# Minibinder mutations against Bacillus subtilis YqkB

The target is the uncharacterized protein YqkB from Bacillus subtilis.

Target sequence: MNIHVTDAAKQALQQAFDANPGKKAQLRYDAEGCGCAVSGVPTIWLAEELTGQCEQLETNGIPLYIQSSQKVFFDDQMTIDYNEKAKTLALKSPAEMLSPRMSILVK

Starting binder sequence: SRKGEIYEYLRMFYMVFERYKRNKRPVTREMFRDFMQFFSEKMGGDPDARAVKAFFLEEVDKMTEEEFENMTEEQAREFLRKVRDFLDRR

Folding the sequences together gives this model.
């Protein structure tokens, strides 16, 4: 599983890392953030401890983890971009936009 | 009872299956097992969830990898109907 992080997204993630020393970033399919739908949403969690059996994602310089069981919700190749107007991350794959507004949640 | 949550996870699985088919991504035995691991992690030690996971994986073990790759939406709905019927009888 490989994720390309754009320069703008790297800046946003680095600001979050700088504000949260000692915390690790993991990509999650967050079902608890889902309103009345059964589907979850992609989210970045910053936490001191990784949840479950995690593996490190292949990225271009951003330390990012995923819980192995959640890989079923994601694609083998993805991009984390930054939406300048929304001031949020976005997650996409060649086939589709996985999240047009991906939050960073501090845990 | 947490049966309502289990039904929602089964619906979520079908949405994942549809996404794989739509994107022409291979459906595999491992995909089914990975989802059950996710489901198990979300449900903790819930006894109905443990029973559903066991039943689901028993049905998975009866199938060949070719049957997963060629699984139609109708066959996936039938697979999930068996799982829901099992849960209903508990």
């Amino acid at each position: 599983m490989n994720i390309h992080v754009t320069d703008a997204a790297k800046q946003a993630l680095q600001q979050a890392f700088d504000a949260n020393p000692g915390k690790k970033a993991q990509l999650r399919y967050d079902a608890e953030g889902c309103g009345c739908a059964v589907s979850g949403v992609p989210t970045i969690w910053l936490a001191e401890e990784l949840t479950g059996q995690c593996e490190q994602l292949e990225t271009n310089g951003i330390p990012l983890y995923i819980q192995s069981s959640q890989k079923v919700f994601f694609d083998d190749q993805m991009t984390i971009d930054y939406n300048e107007k929304a001031k949020t991350l976005a997650l996409k794959s060649p086939a589709e936009m996985l999240s047009p507004r991906m939050s960073i949640l501090v845990k | 009872s947490r049966k309502g949550e289990i039904y929602e996870y089964l619906r979520m699985f079908y949405m994942v299956f549809e996404r794989y088919k739509r994107n022409k991504r291979p459906v595999t035995r491992e995909m089914f097992r990975d989802f059950m691991q996710f489901f198990s992690e979300k449900m903790g030690g819930d006894p109905d969830a443990r029973a559903v996971k066991a039943f689901f994986l028993e049905e998975v073990d009866k199938m060949t990898e070719e049957e997963f790759e060629n699984m139609t939406e109708e066959q996936a709905r039938e697979f999930l109907r068996k799982v829901r019927d099992f849960l209903d009888r508990r």

All structures and outcomes here are computed predictions of the interface, and none has been checked by experiment.

## R to E at position 11, M to Q at 15, D to M at 34

This candidate comes out ahead of the starting binder in the prediction and becomes the parent sequence. Binder positions 11 and 15 let go of target V38. Where D34 only grazed target S69, methionine lies against target S69, K71 and V72. Its flexible, nonpolar chain plausibly suits this helix, although the three mutations cannot be credited separately.

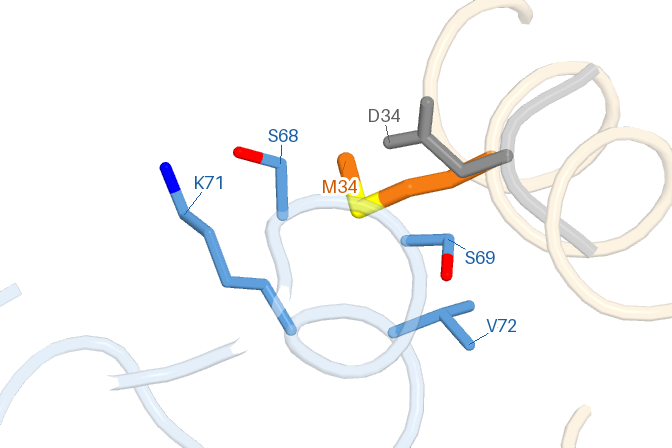
D to M at position 34 beside target S69, K71 and V72, with the old side chain gray, the new one orange and target residues blue. Each close-up shows one of several predicted models, with close polar atoms joined by dashes; a bond that most other predictions lack is treated as absent in the text.

## E to V at position 8, R to V at 19, E to H at 41

The prediction puts this candidate far behind the parent sequence. Valine cannot replace binder R19's salt bridges to target D75 and E96, or its hydrogen bond to the target F73 backbone. Position 8 leaves target V38, and H41 rests on target S69 without glutamate's hydrogen bonds. The binder shifts, possibly because both helices lose polar anchors.

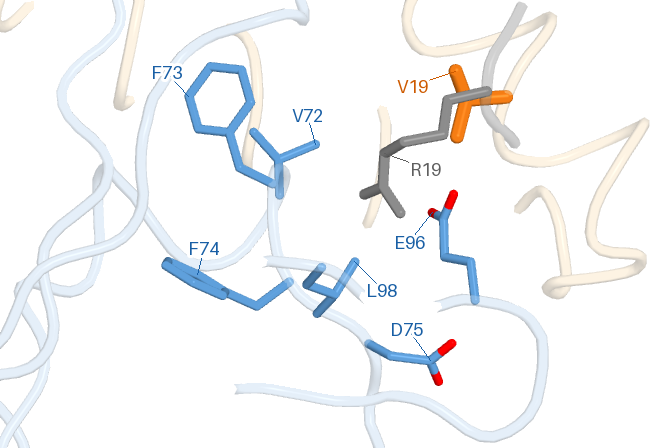
R to V at position 19, with target F73, D75 and E96.

## R to K at position 33, Q to E at 37, D to E at 85

These mutations come out about level, so the parent sequence stays. Binder positions 33 and 85 make no lasting contact before or after, and position 37 merely loosens against target S69, suggesting that this contact matters little.

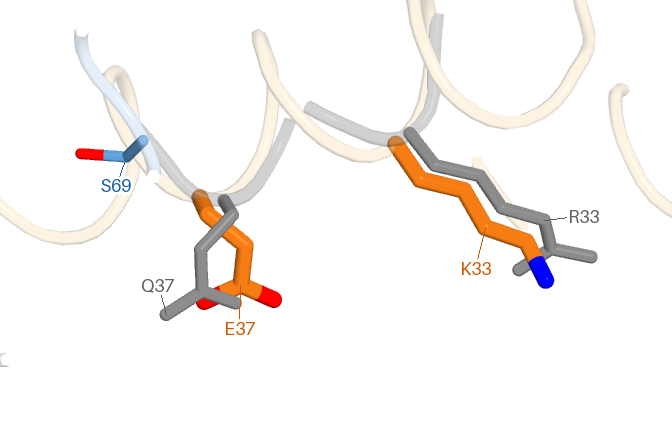
Q to E at position 37 and R to K at 33, with target S69.

## M to Y at position 12, E to H at 41

The pair falls far behind in the prediction. In the parent sequence, M12 nestles against target V38 and F73, while E41 hydrogen-bonds to target Q67 and S69. Tyrosine may be too bulky here, but the candidate cannot be placed reliably, so its contacts are unknown.

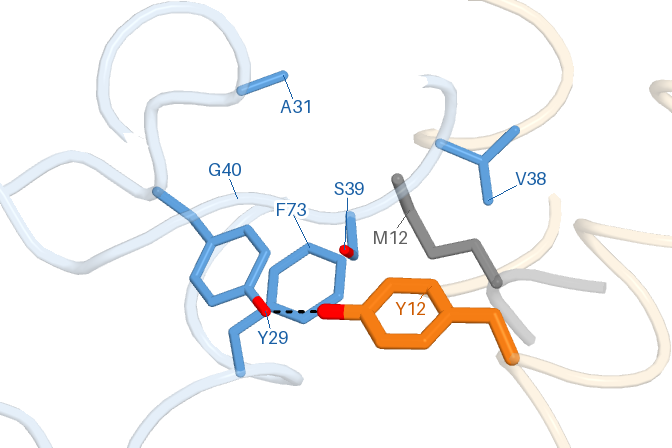
M to Y at position 12, with target Y29, V38 and F73.

## R to K at position 19, R to Y at 25, M to Q at 34

This candidate comes out behind the parent sequence. Binder K19 keeps the bonds to target F73 and D75 but loses target E96. Y25, in a binder loop, hydrogen-bonds to target D75 in place of a salt bridge and releases the target F74 backbone. Q34 only skims the target helix. Reduced charge pairing is one plausible cause.

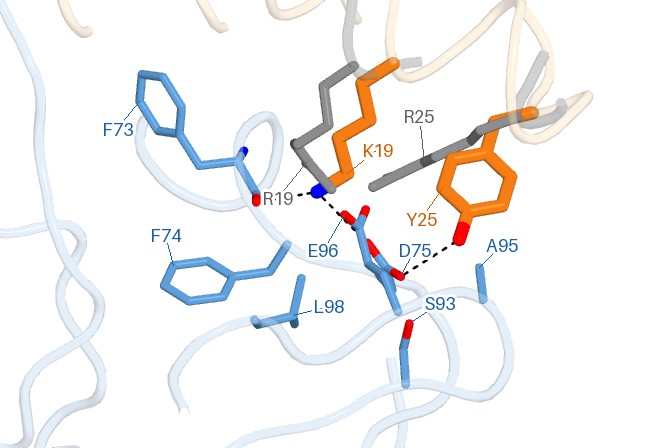
R to K at position 19 and R to Y at 25, with target F73, F74, D75 and E96.

## Q to R at position 15, N to I at 23, M to Q at 34

The prediction is essentially unchanged, and the mutations are not kept. Binder position 15 stays unengaged, I23 retains target A95 without the hydrogen bond to target E96, and Q34 again makes only light contact. Either glutamine costs little here or another mutation offsets it.

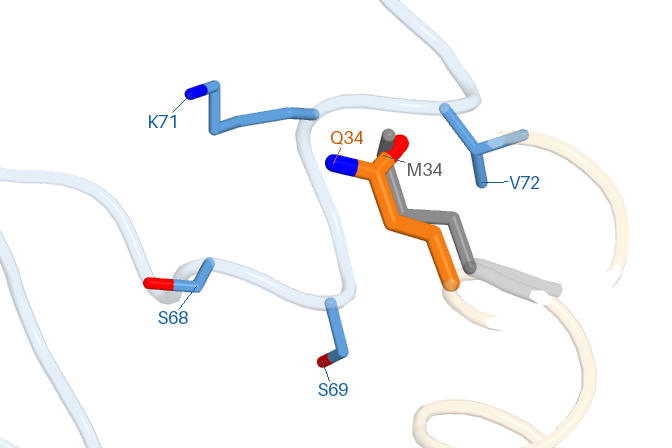
M to Q at position 34, with target S68, S69, K71 and V72.

## M to S at position 31, M to W at 34, F to V at 35

Together these land far behind the parent sequence. Binder position 31 remains marginal, W34 trades target K71 for S68, and V35 loses phenylalanine's close fit with target V72 and F73. The binder moves, and its R19 and Y20 lose hydrogen bonds to the target backbone. Redistributing bulk along the second helix may unseat it.

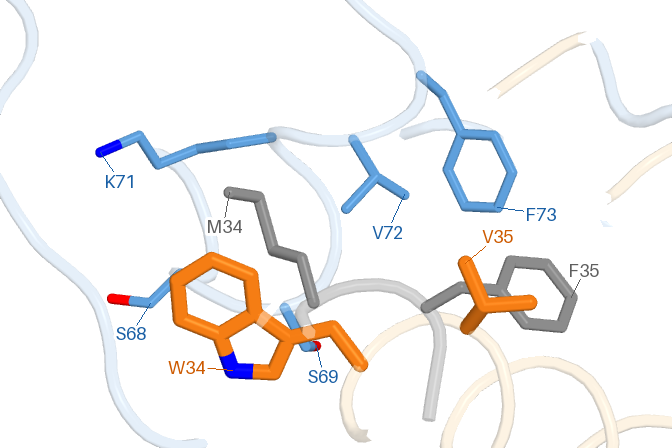
M to W at position 34 and F to V at 35, with target S68, S69, V72 and F73.

## M to N at position 34, F to H at 35, F to H at 38

This combination comes out far behind, with no dependable bound arrangement. The original side chains together cover target V72 and F73, and more polar replacements probably match that hydrophobic patch poorly.

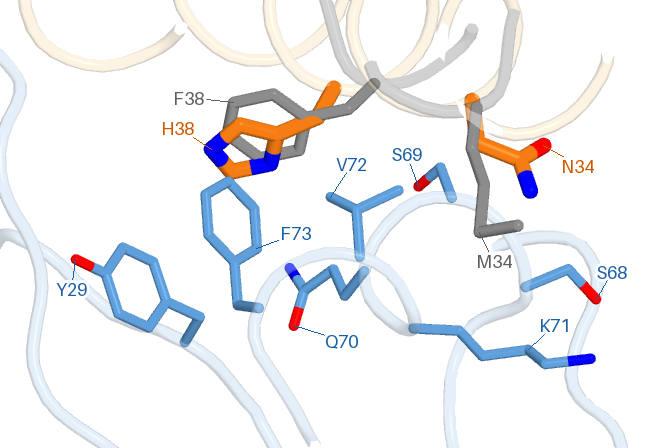
M to N at position 34 and F to H at 38, with target S69, V72 and F73.

## V to W at position 16, N to R at 23

The candidate trails far behind in the prediction. Binder position 16 moves from target F73 to V72, and R23 forms salt bridges with target D75 and E96. However, binder R19, Y20 and R25 all lose hydrogen bonds to the target backbone, so the larger side chains may displace more than they add.

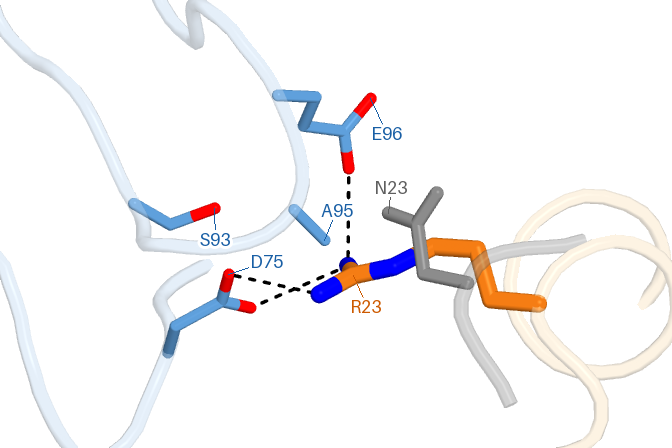
N to R at position 23, with target D75, A95 and E96.

## M to V at position 12, N to Y at 23, F to T at 38

These mutations leave the binder far behind the parent sequence. Its V12 reaches target A37 and V38 but no longer F73, Y23 leans on target E96 without a hydrogen bond, and T38 meets target F73 with a much smaller side chain. Thinner coverage of that ring may contribute.

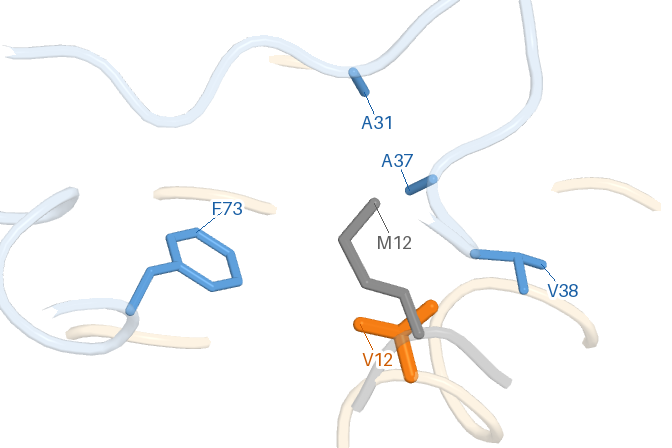
M to V at position 12, with target A37, V38 and F73.

## E to G at position 8, F to V at 39

This pair edges slightly ahead in the prediction and enters the parent sequence. Binder position 8 gives up target V38 and just brushes target G35 and C36, while position 39 has no stable contact in either form. The contacts do not explain the small gain.

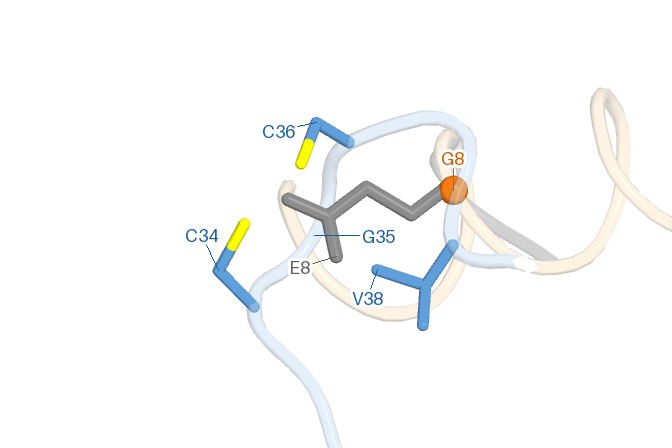
E to G at position 8, with target G35, C36 and V38.

## N to I at position 23, K to Q at 42, F to Y at 55

The prediction places this candidate ahead, making it the parent sequence. Binder I23 keeps target A95 but drops the hydrogen bond to target E96, and position 55 stays off the interface. Q42 removes a positive charge near target R28. Relief of that repulsion is a reasonable explanation, though it is not tested alone.

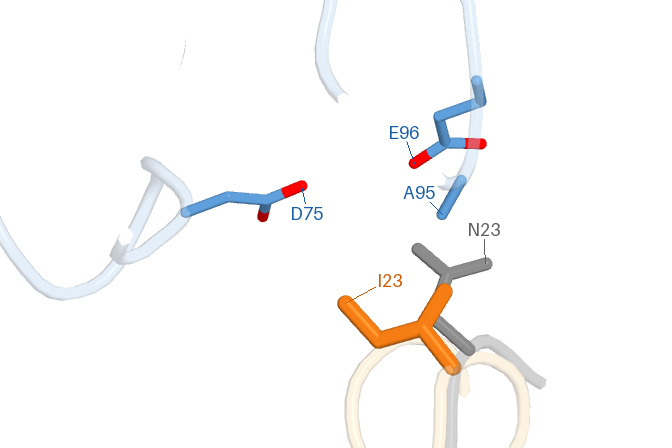
N to I at position 23, with target A95 and E96.

## Y to F at position 9, I to Y at 23, E to V at 41

Against the updated parent sequence, this set comes out far behind. Binder F9 loosens from target V38, and V41 cannot hydrogen-bond to target Q67 and S69. Y23 extends onto target E96, which loses its salt bridge with binder R22. The lost polar bonds may outweigh the added ring contact.

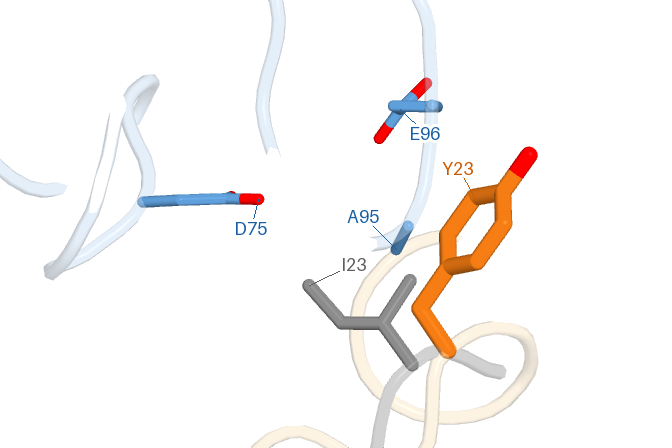
I to Y at position 23, with target D75, A95 and E96.

## M to L at position 12, R to N at 22, Q to N at 37

This candidate roughly ties with the parent sequence, which is retained. Binder L12 holds target Y29 and F73 while releasing V38 and S39. N22 loses the salt bridge to target E96, and N37 scarcely reaches target S69. The lost contacts therefore appear secondary.

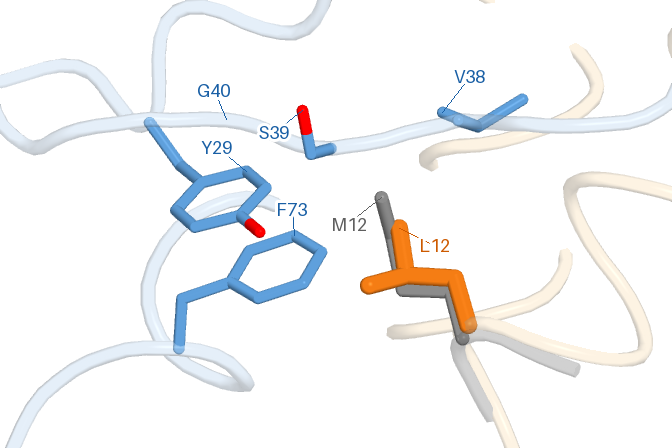
M to L at position 12, with target Y29, V38, S39 and F73.

## I to Y at position 23, F to Q at 38, E to T at 41

The result is far behind in the prediction, and no trustworthy complex emerges. Removing both binder F38's ring from target F73 and E41's carboxylate from target Q67 and S69 could explain this, although tyrosine may also contribute.

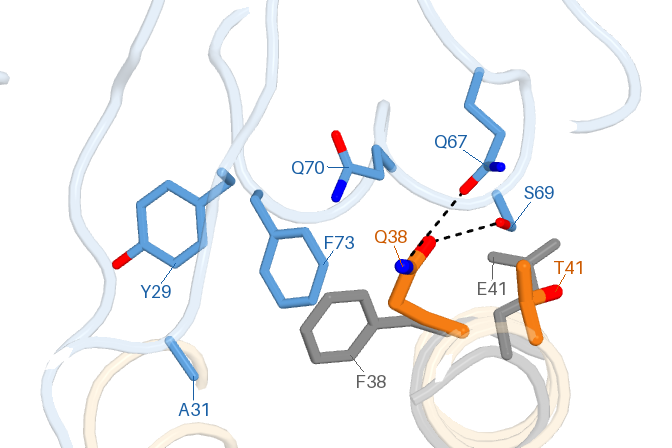
F to Q at position 38 and E to T at 41, with target Q67, S69 and F73.

## M to E at position 34, F to W at 38, E to N at 41

This candidate drops far behind the parent sequence. Binder E34 hydrogen-bonds to the target V72 backbone in place of nonpolar contact, and N41 keeps target S69 but loses Q67. W38 spreads over target A31, S69 and F73, while binder M12 loses target Y29. Crowding, or a charge beside the hydrophobic patch, may be responsible.

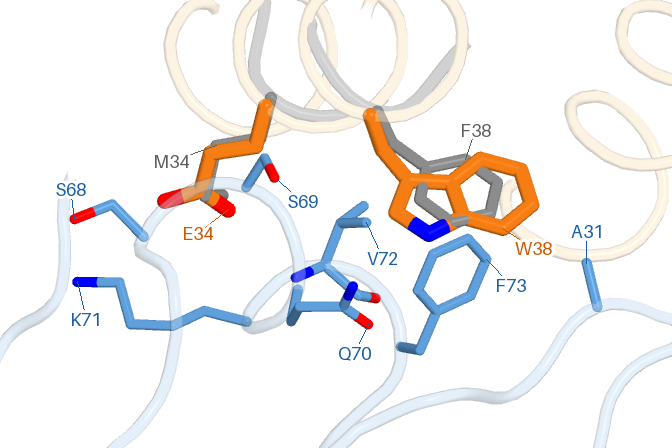
F to W at position 38 and M to E at 34, with target A31, S69, V72 and F73.

## The best design and what the target favors

The best design comes out far ahead of the start, with a confidently predicted interface. It carries the new residues G8, E11, Q15, I23, M34, V39, Q42 and Y55.

Final binder sequence: SRKGEIYGYLEMFYQVFERYKRIKRPVTREMFRMFMQFVSEQMGGDPDARAVKAYFLEEVDKMTEEEFENMTEEQAREFLRKVRDFLDRR

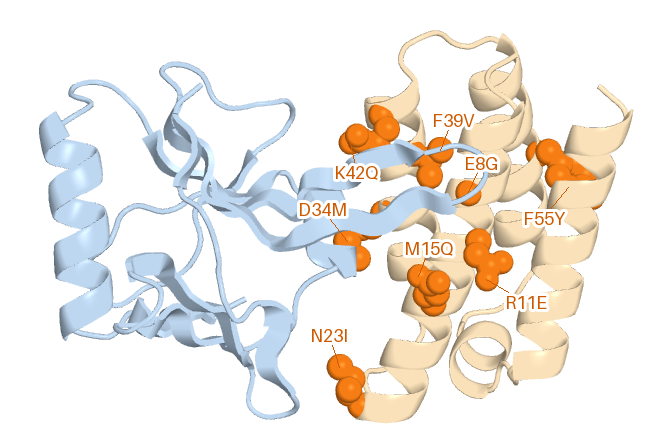
The final complex, with the target pale blue, the binder pale orange and side chains that differ from the start as orange spheres.

The predictions favor hydrophobic cover for target V72 and F73: methionine or leucine at binder position 12, valine at 16, methionine at 34 and phenylalanine at 35 and 38. Around this patch, they favor binder R19 pairing with target D75 and E96, binder Y20 and R25 bonding to the target backbone, and binder E41 bonding to target Q67 and S69. Isoleucine or asparagine fits position 23, and a neutral residue at 42 appears to suit target R28. Binder positions 22 and 37 seem more tolerant.

Candidates fall far behind when they put larger aromatics at binder positions 12, 16, 23, 34 or 38, put small or polar residues at 35 or 38, or replace E41. Those replacing R19 also trail. Because every candidate combines mutations, these preferences for individual positions remain inferences.